The target is a DUF4873 domain-containing protein from Streptomyces.

Target sequence: MAKRYESEAHVVIGGEEIPVYARFDVFTDSGIKQWHGTLGSSEPGLGYKLVTADRVRLCMPDGKEGAIVATHADGGELVPFTGSGPSPT

Starting minibinder sequence: SIEKYKKIMKLFLEEAAKRLGGRVLKMQEEETTITGLLIVPDPDKLPDSFGKLITVIMDFSNNPKIRIIGADDKSKKELEKIFKEAIEKVQ

Structure prediction before any mutation:
Amino acid sequence: MAKRYESEAHVVIGGEEIPVYARFDVFTDSGIKQWHGTLGSSEPGLGYKLVTADRVRLCMPDGKEGAIVATHADGGELVPFTGSGPSPT
Amino acid sequence: SIEKYKKIMKLFLEEAAKRLGGRVLKMQEEETTITGLLIVPDPDKLPDSFGKLITVIMDFSNNPKIRIIGADDKSKKELEKIFKEAIEKVQ
């Protein structure tokens, strides 16, 4: 069963913090807890920044963080991602 | 140890890149997962495309398992085969 989250957040790339709006689901598939969703942002080329960064974290307002990886990059305002480890929830 | 799983993932990604005709963009390491990002040719959009992203997440909190995002069924089956081979090679 999936649980949906929607929140203002920011992504951390090195020392840079970029405001985003995160929408994602957390669910279990084949015994593995997974999460994936989209990031909304006005930051130019966010998807390309996420693809090229060494390590990307999504930081929620309560300070919880989760590692993420972009799954597509086309220069658009919405950037699909998947979790690379535990959900920040 | 994480060093064993790093070696497995490196072997896996290098072979995957070779067999799919692409390259490894990054390998992102976390406490119990290692995620690799591959870029492969997208034949529907060549030569005007940067390529298609394939994301592979290895979860090693228990027995190692992979999850593959962005690959067609043929590529997914090949990647699963390559993963089993990499595990066996590293022991």

Nothing here is measured in the lab: all structures and binding effects are computational predictions.

What does K65H do to the starting design, our first template? Lys65, on the binder's fourth strand, only grazes target Ser30 and Ile32.

Result: Predicted binding is essentially unchanged, so the template stays. Histidine also just brushes Ile32, suggesting that little depends on this contact.

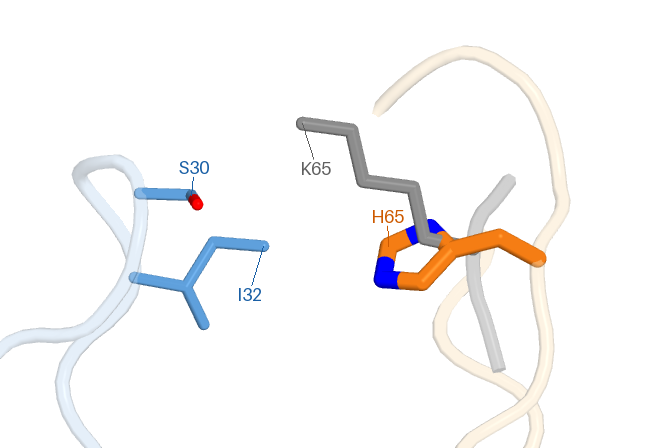
K65H near target Ser30 and Ile32, with the old side chain gray, the new one orange and target residues blue. The close-ups each come from a single predicted structure, whose polar contacts are dashed; the discussion ignores those that don't recur across predictions.

How does T35L fare? Thr35, on the binder's second strand, rests against target Val69 and hydrogen-bonds to target Ser84.

Result: The mutant ranks worse and is dropped. Leucine touches both residues without the hydrogen bond, while binder Gln28, Glu30 and Leu37 lose contact with target Ile68, Ala67 and Val51, respectively. The extra bulk probably nudges its neighbors out of place.

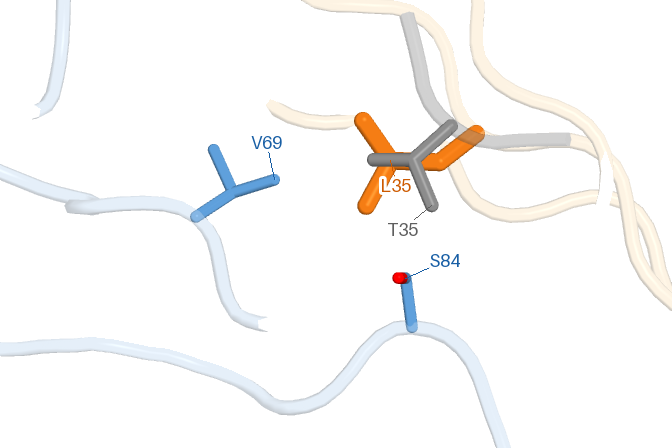
T35L beside target Val69 and Ser84.

What about L37W, farther along that strand? Binder Leu37 makes hydrophobic contact with target Val51 and Val69.

Result: Predicted binding is far weaker, and the mutant cannot be placed on the target with confidence. Tryptophan may be too large for the space by the valines.

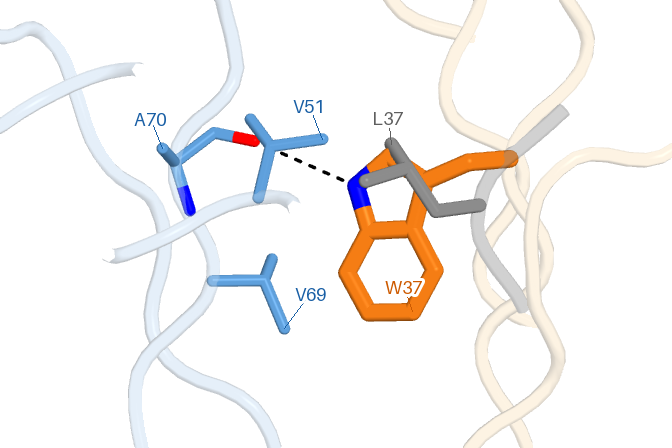
L37W with target Val51, Val69 and Ala70.

What happens with R67L? Arg67, on the binder's fourth strand, lies against target Gln34 and hydrogen-bonds to it.

Result: Predicted affinity decreases. Leucine still touches Gln34 but cannot hydrogen-bond to it, and binder Thr33 loses its bond to the backbone of target Ser84. Binder Asp59 gains contact with target Ile32, apparently too little to replace arginine's polar tip.

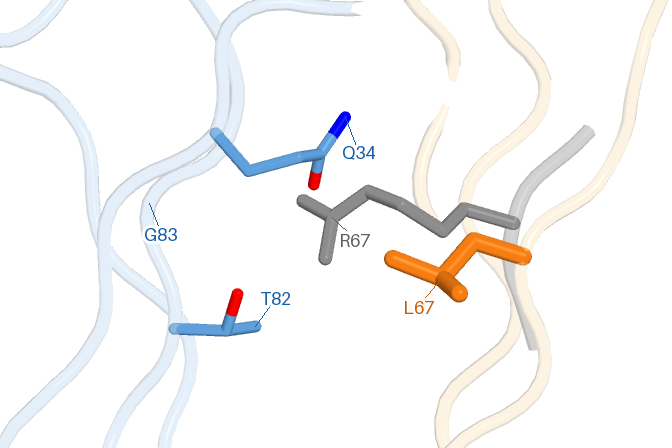
R67L with target Gln34, Thr82 and Gly83.

How does Q28Y compare? Gln28, on the binder's first strand, leans on target Arg55 and hydrogen-bonds to the backbone of target Ile68.

Result: This swap underperforms badly in silico, giving no reliable bound structure. A rigid aromatic ring likely cannot fit where the slender amide reaches the target's backbone.

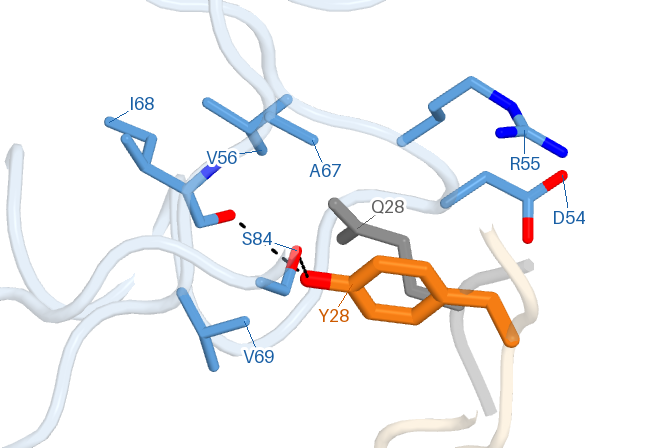
Q28Y among target Arg55, Val56, Ile68 and Val69.

What is the effect of E30Y? Glu30, in a binder loop, forms a salt bridge with target Arg55 and touches target Ala67.

Result: The mutant ranks far worse, and its position on the target is uncertain. Losing the negative charge that pairs with Arg55 is a plausible cause.

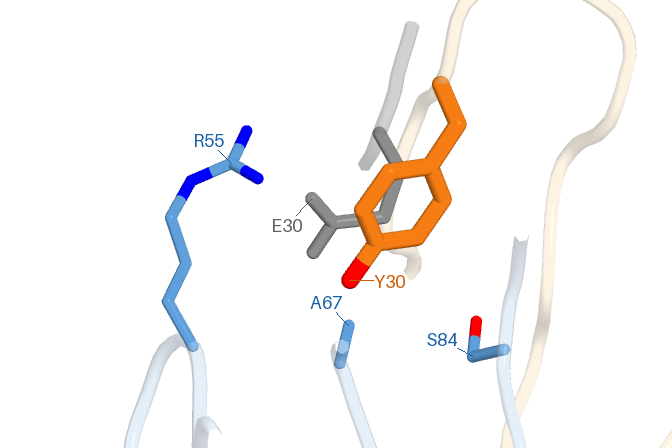
E30Y near target Arg55, Ala67 and Ser84.

What does R67N do? Here a short, neutral amide replaces the binder arginine that both touches and hydrogen-bonds to target Gln34.

Result: Predicted binding is reduced. Asparagine keeps a hydrogen bond to Gln34 but loses the packing, and binder Thr33 again lets go of target Ser84's backbone. Taken with R67L, this suggests the position needs both length and polarity.

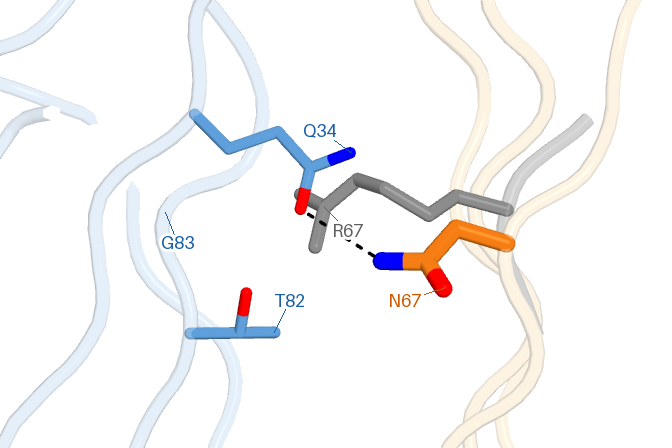
R67N with target Gln34, Thr82 and Gly83.

How does the binder respond to K26G? Lys26, on its first strand, hydrogen-bonds to the backbone of target Leu50 and Ala53.

Result: Predicted affinity decreases sharply, and no trustworthy complex emerges. Lysine's amine suits exposed backbone carbonyls, so removing it probably costs an anchor. Glycine may also loosen the strand.

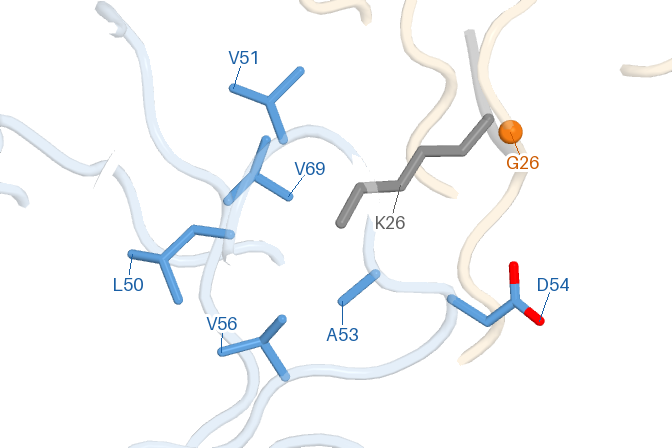
K26G near target Leu50, Val51 and Ala53.

What about E30S? A small hydroxyl side chain takes the place of the binder glutamate that meets target Arg55 and Ala67.

Result: Predicted binding is much weaker. Serine merely skims target Ser84, Gly85 and Pro86. The salt bridge is gone and binder Gln28 no longer leans on Arg55, which likely explains the drop.

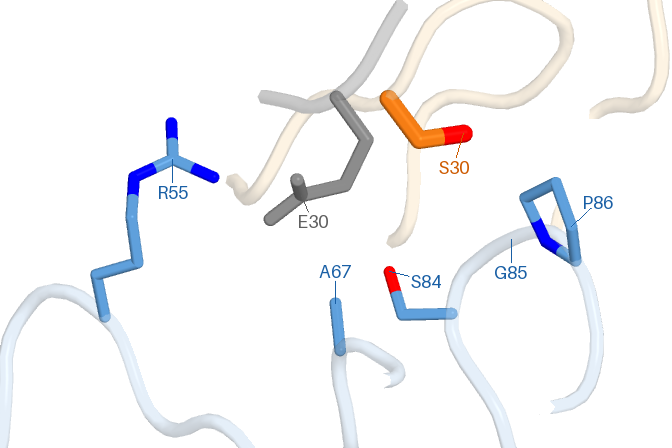
E30S with target Arg55, Ala67, Ser84, Gly85 and Pro86.

What follows from K65P? Proline replaces the binder lysine that lightly touches target Ser30 and Ile32.

Result: The mutant ranks about level with the template and is not adopted. Proline makes no lasting target contact, while binder Asn62 now meets Ile32. Position 65 again seems to contribute little.

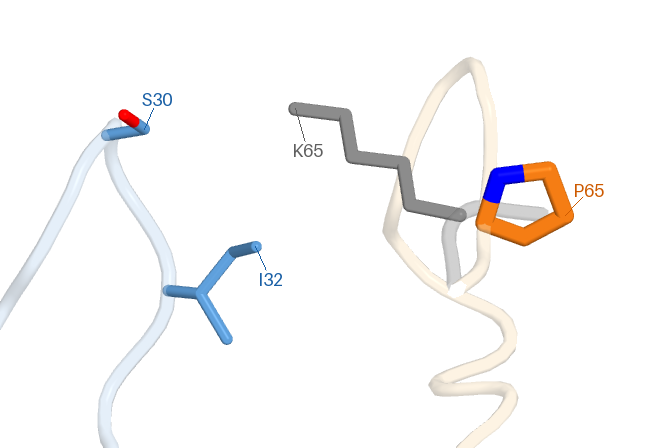
K65P near target Ser30 and Ile32.

How does T35A fare? The swap trims binder Thr35, which touches target Val69 and hydrogen-bonds to target Ser84, to a methyl side chain.

Result: Predicted affinity increases greatly, and this mutant becomes the template. Alanine keeps the Val69 contact, and binder Thr55 joins it there. Binder Thr33 now rests on Ser84 and bonds to its side chain instead of its backbone, though binder Ile69 loses contact with target Thr82. Since leucine here ranks worse, a small residue probably lets the sheet settle against the target, outweighing the lost hydrogen bond.

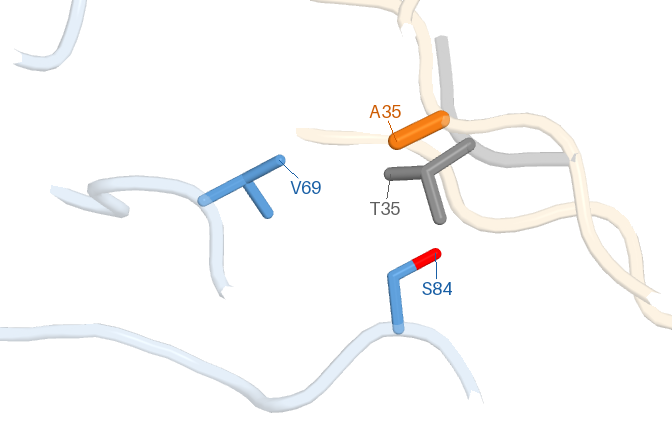
T35A beside target Val69 and Ser84.

What does E30M do to the new template? Uncharged, flexible methionine replaces binder Glu30, the partner of target Arg55 and Ala67.

Result: It underperforms in silico by a wide margin. Methionine retains the Ala67 contact, and the backbone of binder Glu29 picks up a hydrogen bond to Arg55. Neither appears to substitute for the salt bridge.

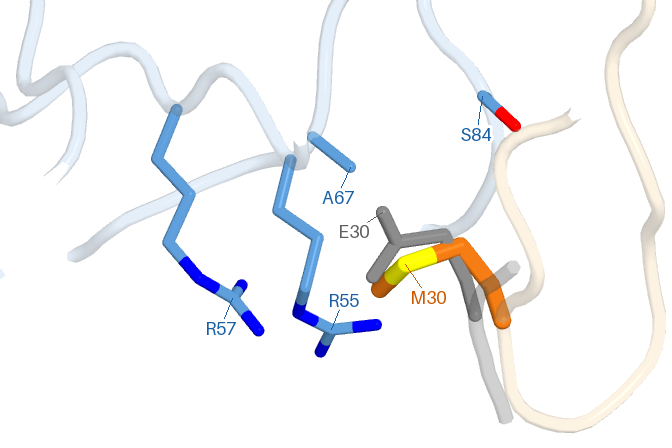
E30M with target Arg55, Arg57, Ala67 and Ser84.

What happens with L53S? Leu53, on the binder's third strand, nestles against target Thr71 and His72.

Result: Predicted binding is greatly reduced. Serine trades that packing for a hydrogen bond to the Thr71 backbone. Binder Leu37 also leaves target Val69, and binder Thr55 loses its bond to the backbone of target Ala70. Leucine's nonpolar bulk likely steadies this whole patch.

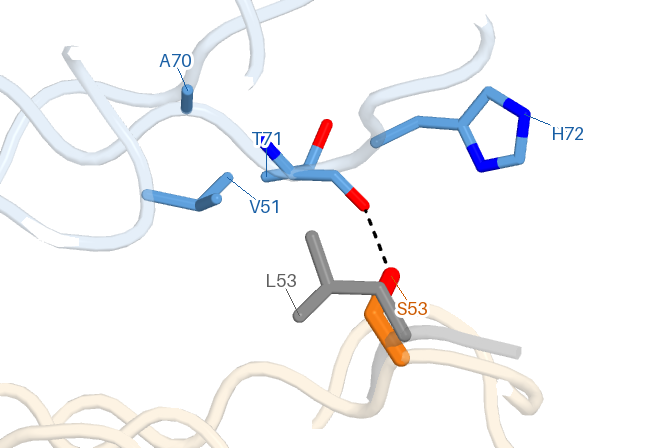
L53S near target Val51, Ala70, Thr71 and His72.

How does G51K compare? Gly51 sits in a binder loop and has no consistent contact with the target.

Result: Predicted affinity is about the same, and the swap is not kept. Lysine finds no stable partner either, presumably because the target is out of reach.

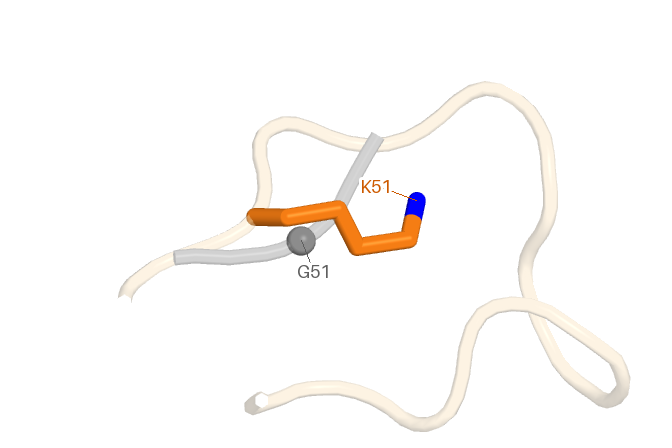
G51K, with no target residue close enough to be drawn.

What is the effect of L37Q? It puts a polar amide where binder Leu37 meets target Val51 and Val69.

Result: The mutant ranks worse. Glutamine hydrogen-bonds to the backbone of target Ala70 but gives up the valines. Hydrogen bonds around target Ser84 rearrange, and binder Leu53 parts from target His72. The new polar contacts seem a poor trade for hydrophobic packing.

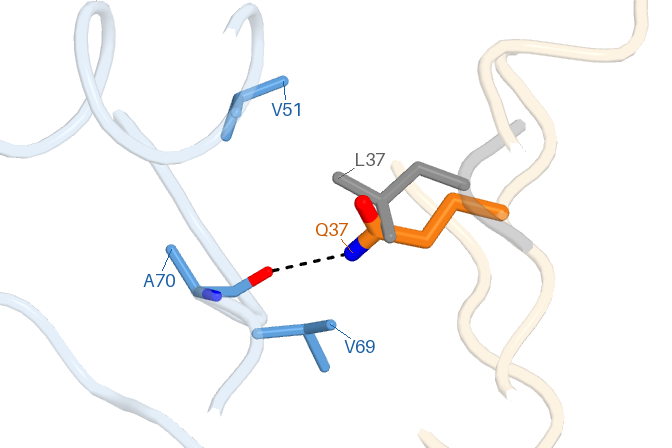
L37Q with target Val51, Val69 and Ala70.

What about E30D? Aspartate has the same charge as binder Glu30, which contacts target Arg55 and Ala67, and is one carbon shorter.

Result: Predicted binding is far weaker. Aspartate touches Ala67 but forms no salt bridge, and binder Thr33's hydrogen bond shifts back to the backbone of target Ser84. Together, the swaps at this position suggest that Arg55 calls for glutamate's reach as well as its charge.

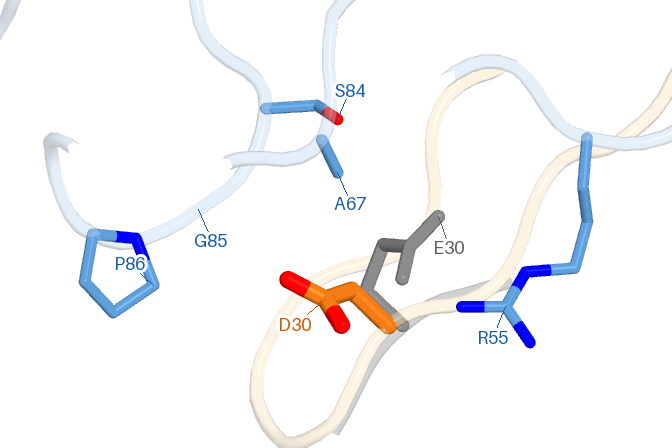
E30D near target Arg55, Ala67 and Ser84.

What does I57V do? In the template, Ile57 on the binder's third strand lies against target Thr82 and Ser84.

Result: Predicted binding is improved, making this mutant the template. Valine keeps the Ser84 contact and loses Thr82, while binder Gln28 gains contact with target Val69. The smaller side chain may allow a closer fit, though the contacts alone do not clearly explain the gain.

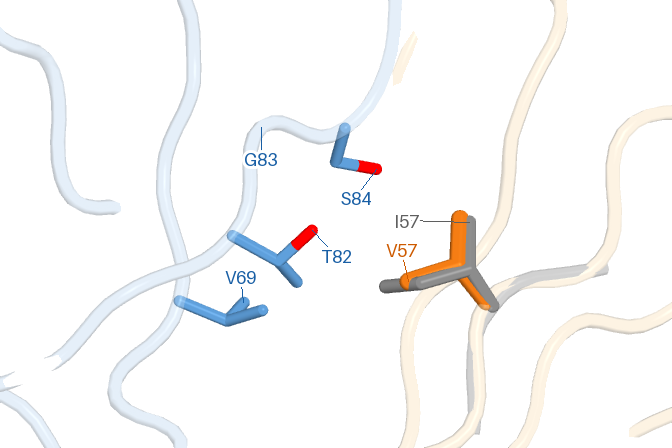
I57V with target Val69, Thr82, Gly83 and Ser84.

The best design overall is T35A+I57V, which far outperforms the starting design in silico and has a confidently predicted interface.

Final sequence: SIEKYKKIMKLFLEEAAKRLGGRVLKMQEEETTIAGLLIVPDPDKLPDSFGKLITVVMDFSNNPKIRIIGADDKSKKELEKIFKEAIEKVQ

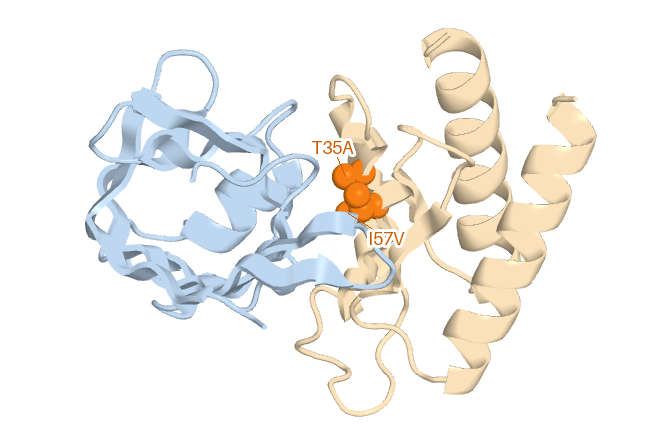
The final complex, with the target pale blue, the binder pale orange and the T35A+I57V side chains as orange spheres.

So what does this target want? The predictions favor a binder sheet fitted closely over target Val51, Val69 and Thr71. Medium-sized hydrophobic side chains, binder Leu37 and Leu53, carry that packing, with a small alanine preferred at binder position 35 and a compact valine at 57.

Around this patch, they favor long polar side chains on the binder. Lys26 and Gln28 reach the target's backbone, Glu30 pairs with target Arg55, and Arg67 hydrogen-bonds to target Gln34 and, in the final model, to target Thr82 and Gly83. Binder positions 51 and 65 tolerate the swaps tried, without benefit.

The predictions argue against added bulk at binder positions 28, 35 and 37, polar replacements for Leu37 or Leu53, and shortening or neutralizing Lys26, Glu30 or Arg67. In these models, a new hydrogen bond is not worth the loss of a snug hydrophobic fit.